Fitting a minibinder to Rnf electron transport complex subunit B

The surface that this binder covers on Rnf electron transport complex subunit B is made largely of loops, with some helix and strand. It offers exposed hydrophobic side chains, a few acidic ones, and backbone groups available for hydrogen bonds. Every structure and binding outcome here is computed, and none is measured.

Target sequence: MAGNGMATAADGPLDLADRLDRILPQTQCRQCGFDGCRPYAEAMARGEAGIDHCPPGGDEGARALARLLGVPAKPYDRTRGLHKPPQVALVVEADCIGCTKCIVACPVDAIAGGSKLMHAVIEPLCTGCELCVPACPVDCIVMVAPGR

Starting binder sequence: QKFKSKLSSKELLEMLEEAEELVEEIEYLDYNKLVKAAAKRFGISKKEAKEVVKEAAENLLPYIEIKSKRSKKQRLRYFIYLVFFIIYRRRQQ

Folding the sequences together gives this model.
Amino acid sequence: MAGNGMATAADGPLDLADRLDRILPQTQCRQCGFDGCRPYAEAMARGEAGIDHCPPGGDEGARALARLLGVPAKPYDRTRGLHKPPQVALVVEADCIGCTKCIVACPVDAIAGGSKLMHAVIEPLCTGCELCVPACPVDCIVMVAPGR
Amino acid sequence: QKFKSKLSSKELLEMLEEAEELVEEIEYLDYNKLVKAAAKRFGISKKEAKEVVKEAAENLLPYIEIKSKRSKKQRLRYFIYLVFFIIYRRRQQ
């Protein structure tokens, strides 16, 4: 019998990229240096990137990627960013000026709003990537623990 | 208090799960179908549903201009989220 964790006969490079992408946390923060989680997964499947480029996935994520690819595990590359506890963005509505810069910055479209509609983070959609925080010219966005 | 939504994270998740059902049921090409679905799902008049969809559409236009790389499905999903978000914010009045 083929070894544990071996791909099935249907697993080509695209199937491998799908499996790698499912391990990635889908934060879409681009800390890996790629244009999203899927491009990073595709690069790994092609042998063009290592398994340690994703801070949001942490060391646990790096180990899962290594296991899938059959390569030695190693810690995630902390120079790209730090693994953090779950967090979500919160717009302080009283301070928001409606400039839409946070909407532009959000890679998962978790921020509802517009120039004439009060900005608010739709918390369940937020991945905690923090990209909206430096985008806000009035610093009205804070990161908080999810839920209540 | 100014940091607090009137809807809990759990309530928003439930609403978004229903929105995803609608995303799977309709194509973005049919505003009348969306108006009908919103009226039915939220028990609001067709007139009120049209007003909500119009408000959502007005805010969708800047989104399209800003995020030109988004697919038609991503635009539909965001549009439906805006519709549901507006309805729920109106209910908090």

The 93-residue binder lays its first helix against target I122 to L125. Binder K67 and R70 form salt bridges with target D109, while the fifth helix presents Y78 to target I111, F85 to target A112 and A120, and R89 to target E93. Each round makes swaps in the incumbent, the best binder so far.

Round 1 pairs S9→Y with Y81→L and comes out ahead in the prediction. In the first helix, serine's hydrogen bonds to target E123 and the G147 backbone give way to a tyrosine lying against E123, P124 and G147. In the fifth helix, leucine keeps target I122 but lets go of L125. The broad ring at position 9 may repay the lost bonds, though either swap could be responsible. Both are kept.

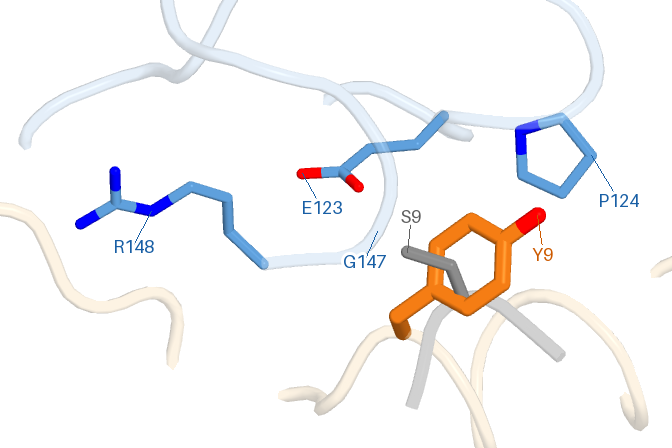
S9→Y beside target E123, P124, G147 and R148, with the old side chain gray, the new one orange and target residues blue. The close-ups each come from a single predicted structure, whose polar contacts are dashed; the text counts only contacts that most of the models share.

Round 2, L13→M with P62→F, finishes about level in the prediction. Methionine rests on target P124 as leucine did, and loop position 62, previously without a steady partner, reaches target T100. The extra contact brings no evident advantage, and the incumbent stays.

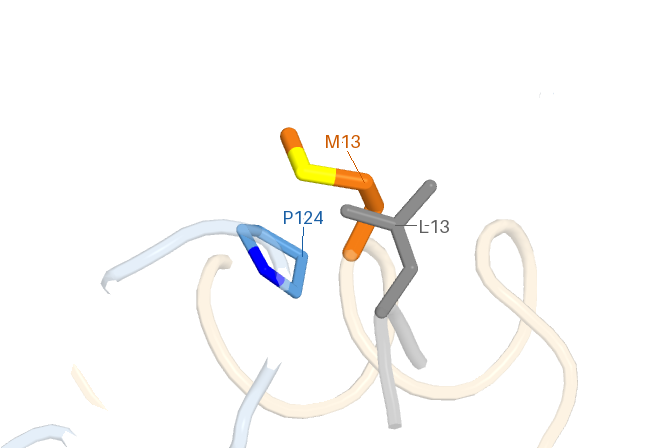
L13→M beside target P124.

With Y78→F and R89→Y, round 3 comes out behind. Phenylalanine sits against target I103 and D109 but lacks the hydroxyl that bonded to the I111 backbone. Tyrosine at 89 keeps target M118 and loses the E93 salt bridge. The fifth helix gives up both polar links together, so their costs cannot be separated.

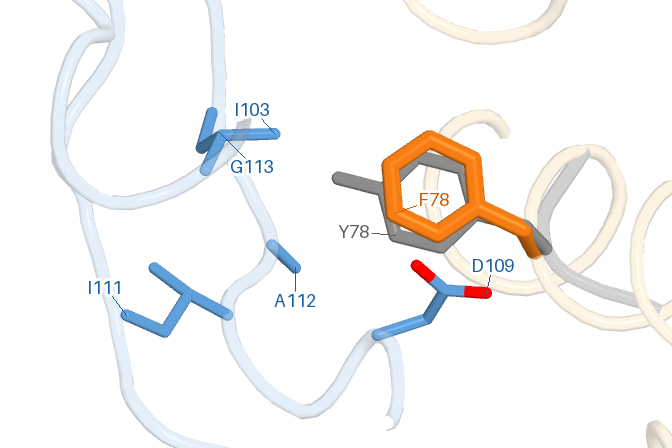
Y78→F among target I103, D109 and I111 to G113.

Round 4 tries K6→A and E55→Y, and falls far behind in the prediction. Binder K6, in the opening loop, lay against target E93, while E55 in the third helix only grazed target K116 and L117. The variant cannot be placed reliably, and these modest contacts do not explain so large a change.

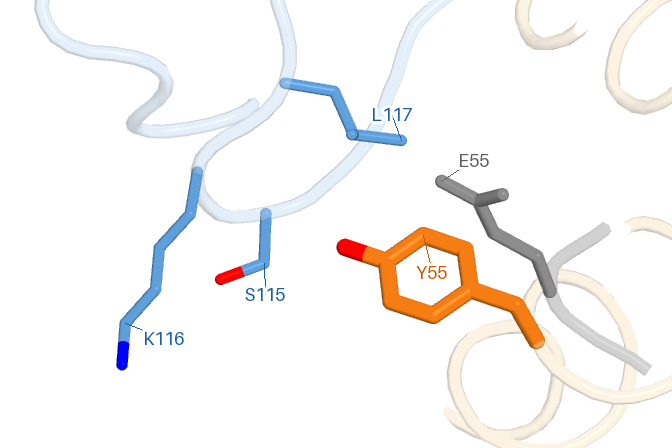
E55→Y near target S115, K116 and L117.

E55→F and F85→R put round 5 far behind, with no dependable binding arrangement. Binder E55 was peripheral, but F85 nestled among target A112, L117 and A120. A charged arginine probably suits that nonpolar patch poorly, although a ring at 55 may also contribute.

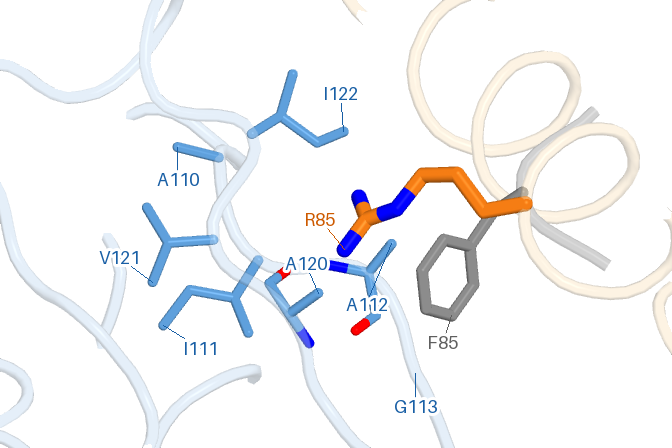
F85→R, laid onto the earlier design's pose, near target A112, G113 and A120.

Round 6 combines Y63→H with F85→V and comes out behind. Binder loop position 63 moves its contact from target D109 to T100 and I103. Valine retains target A120 but loses A112 and L117, which suggests that it is too short to replace the ring, though the histidine may share the cost.

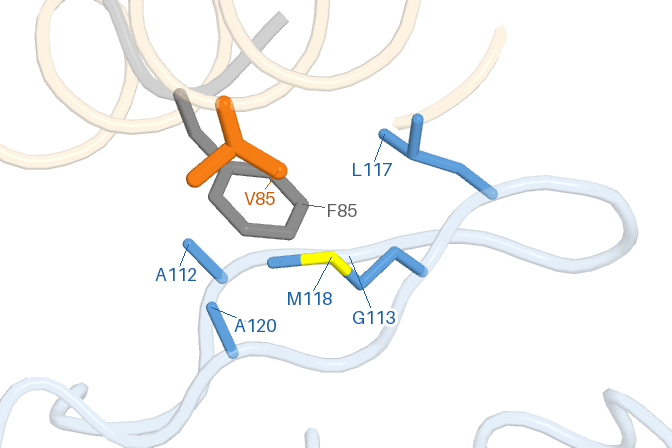
F85→V among target A112, L117, M118 and A120.

In round 7, K67→R and Y78→W leave the design far behind in the prediction. Binder K67, in the fourth helix, paired with target D109 and bonded to the backbone of I103 and C106, while binder Y78 bonded to the target's I111 backbone. The variant has no trustworthy placement. Charge and aromatic character are preserved, so size and hydrogen-bond geometry may matter at one or both sites.

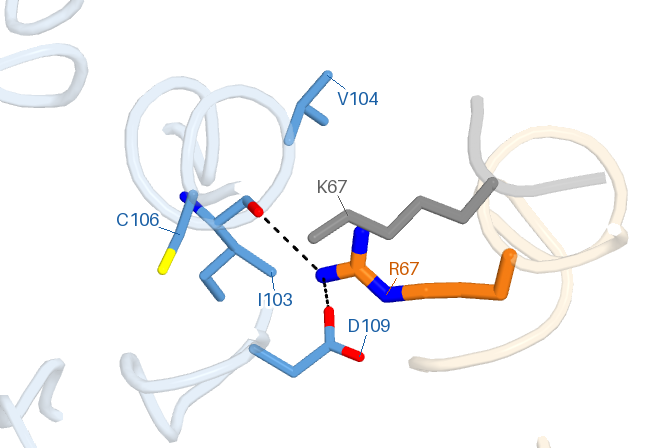
K67→R near target I103, V104, C106 and D109.

Round 8 brings L16→M and R89→K, and comes out behind. Methionine in the first helix adds target I122 to leucine's P124 and L125. Lysine stays on target M118 but, despite its charge, makes no salt bridge with E93. Binder L82 also leaves target A112. Which change matters is unresolved.

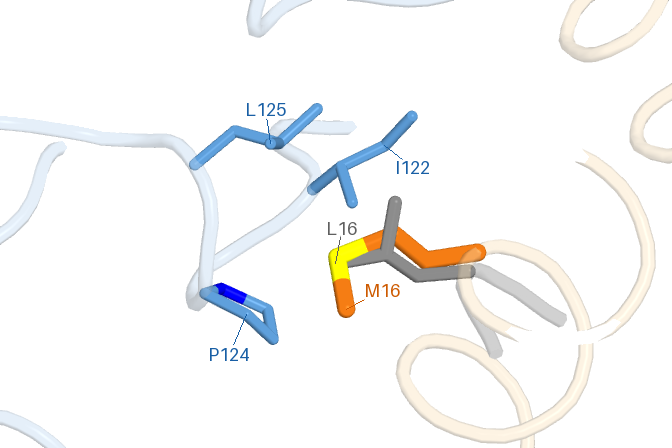
L16→M beside target I122, P124 and L125.

The prediction places round 9, with Q1→I, L13→A and L61→P, behind the incumbent. Position 1 has no steady partner either way, and alanine at 13 scarcely reaches target P124. Proline gains target I103, but binder N59 loses target G114 and its bond to the S115 backbone. Proline lacks a backbone amide hydrogen and may disturb the third helix, which carries N59.

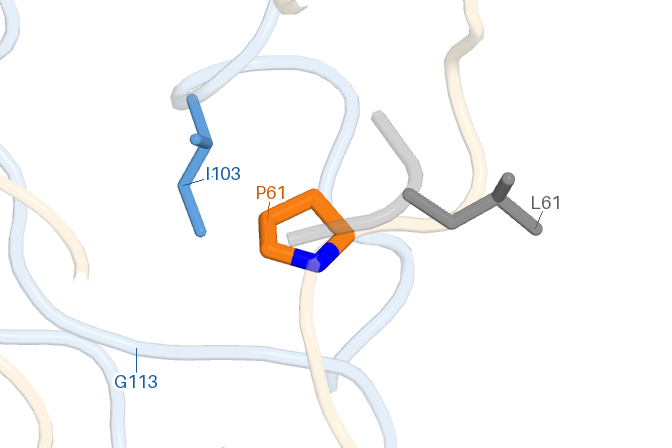
L61→P near target I103 and G113.

Round 10, E58→W with R70→M, comes out far behind and yields no reliable complex. Binder E58 in the third helix merely brushed target K116, whereas loop residue R70 bonded to the target's P107 backbone and paired with D109. Methinine's side chain can do neither, a plausible cause, although the bulky tryptophan cannot be excused.

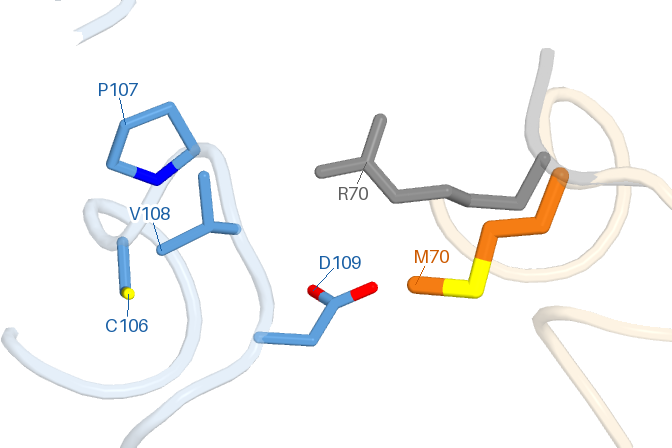
R70→M, laid onto the earlier design's pose, beside target C106 to D109.

Q1→I, K2→R and F85→M send round 11 far behind in the prediction, again with placement uncertain. The terminal residues had no lasting target contacts. Suspicion therefore falls on position 85, where a flexible methionine may not reproduce the flat ring's fit against target A112, L117 and A120.

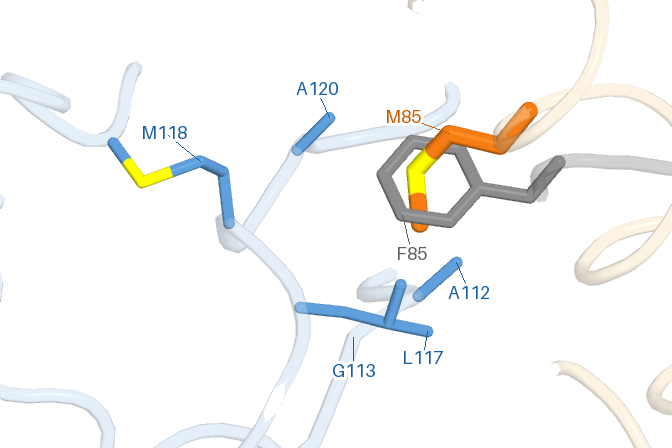
F85→M among target A112, L117, M118 and A120.

Round 12 joins K2→R to L12→S and comes out ahead. Position 2 remains unengaged. Leucine at 12 only skimmed target V121 to E123, whereas serine settles against I122. Binder L7, Y9 and R70 gain packing on target A120, R148 and D109 respectively, while binder M15 leaves target I122. A smaller side chain may let the first helix seat better. Both swaps enter the incumbent.

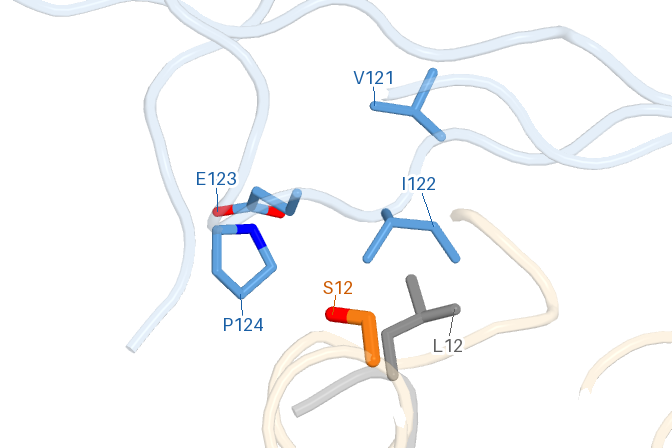
L12→S beside target V121 to P124.

With K6→A, S12→E and Y78→F, round 13 comes out far behind. Alanine loses target E93. Glutamate touches target I122 and P124 and bonds to the E123 backbone, but brings its negative charge near that acidic side chain. Phenylalanine again forfeits the bond to target I111. Repulsion and lost contacts could each contribute.

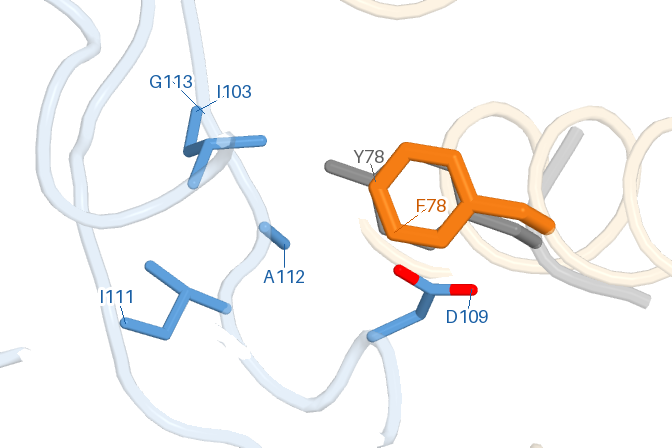
Y78→F among target I103, D109 and I111 to G113.

Round 14 makes Y9→K and F85→L, and lands behind in the prediction. Lysine keeps target E123 and G147 but loses P124 and R148. Leucine keeps target A112, M118 and A120 but loses G113 and L117. Binder Y78 also shifts its hydrogen bond from the backbone of target I111 to that of G113. Both rings appear to cover surface that their replacements miss.

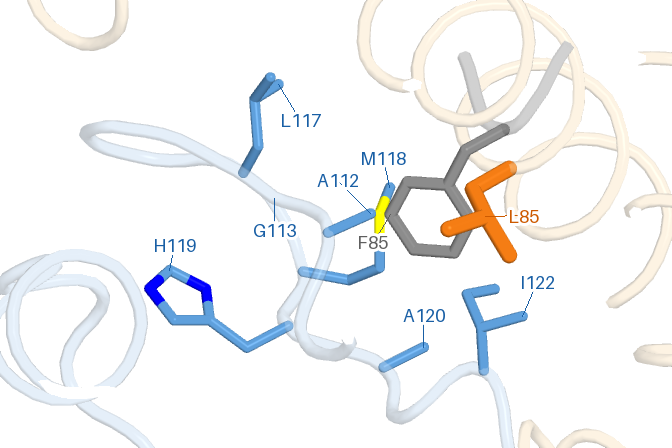
F85→L among target A112, G113, L117, M118 and A120.

K67→D and L82→V leave round 15 far behind. Lysine's salt bridge to target D109 and bond to the I103 backbone disappear, and aspartate only grazes V104. Valine in the fifth helix hardly reaches target G113, where leucine rested. Reversing the charge near an acidic target residue is the likelier cause, though it is not tested alone.

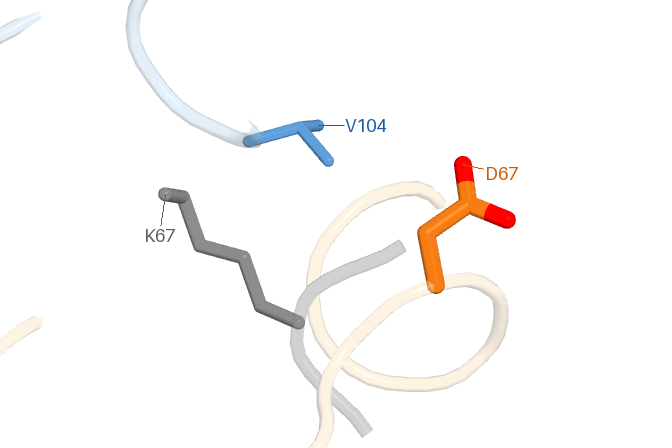
K67→D near target V104, with the old binder laid onto the new pose.

Round 16 combines L13→A, I64→Y and R89→Q, and comes out ahead in the prediction. Alanine largely withdraws from target P124, and position 64 in the fourth helix stays without a steady partner. Glutamine gives up the salt bridge to target E93, keeps L117, and both touches M118 and bonds to its backbone. Binder S12 gains a hydrogen bond to the target's E123 backbone, and binder Y63 gains one to target T100. The salt bridge thus seems dispensable, perhaps because glutamine supplies a backbone bond that tyrosine and lysine did not. All three swaps are kept, with none shown to help alone.

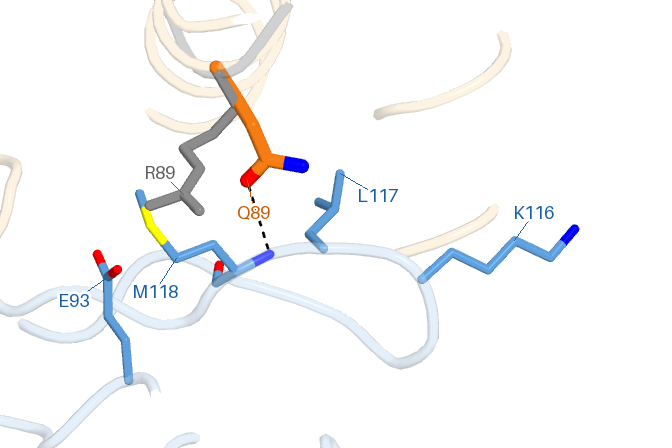
R89→Q near target E93, K116, L117 and M118.

Round 17, with Q1→I, Y28→I and R41→K, comes out about even. These positions, in loops and the second helix, make no steady target contact before or after. The incumbent stands.

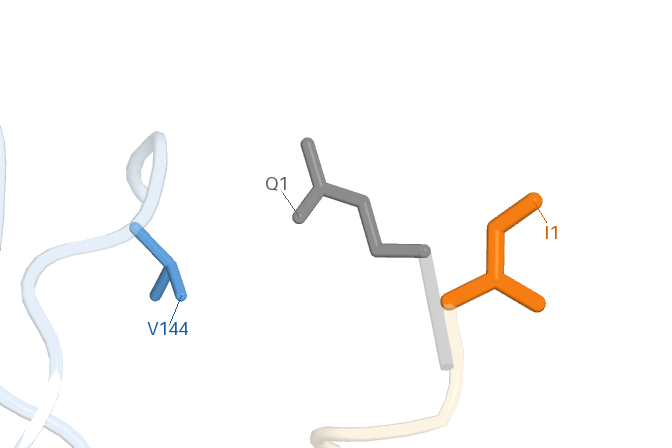
Q1→I with target V144.

The best design is that of round 16, far ahead of the start in the prediction and with a confidently modelled interface. It carries K2→R, S9→Y, L12→S, L13→A, I64→Y, Y81→L and R89→Q.

Final binder sequence: QRFKSKLSYKESAEMLEEAEELVEEIEYLDYNKLVKAAAKRFGISKKEAKEVVKEAAENLLPYYEIKSKRSKKQRLRYFILLVFFIIYQRRQQ

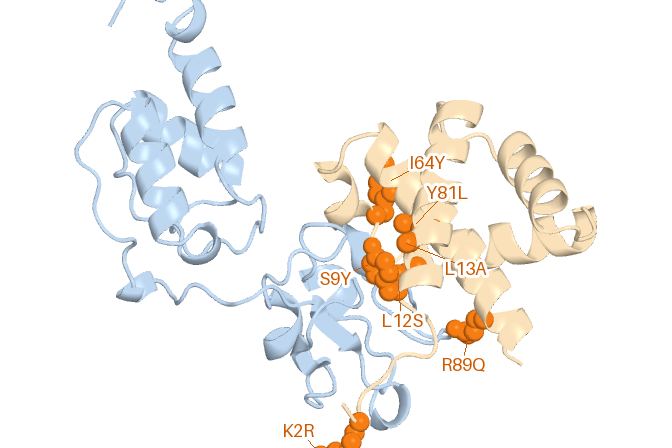
The final complex, with the target pale blue, the binder pale orange and side chains that differ from the start as orange spheres.

The predictions favor a binder that covers this target's hydrophobic patches and hydrogen-bonds to its exposed backbone. In the first helix, that means a broad Y9 over target P124 and its neighbors, a small, neutral S12 beside target I122 and E123, and a nonpolar L16 against target L125. Binder K67 and R70 supply positive charge around target D109. In the fifth helix, the favored residues are Y78, with its hydroxyl on the target's I111 backbone, F85, with its ring over target A112, M118 and A120, and Q89, with its amide at the target's M118 backbone.

Because the swaps come in groups, these preferences remain inferences. The predictions argue against acidic residues at binder positions 12 and 67, proline in the third helix, and replacing K67, R70, Y78 or F85. At 67, 78 and 85, even designs with chemically similar substitutes come out behind.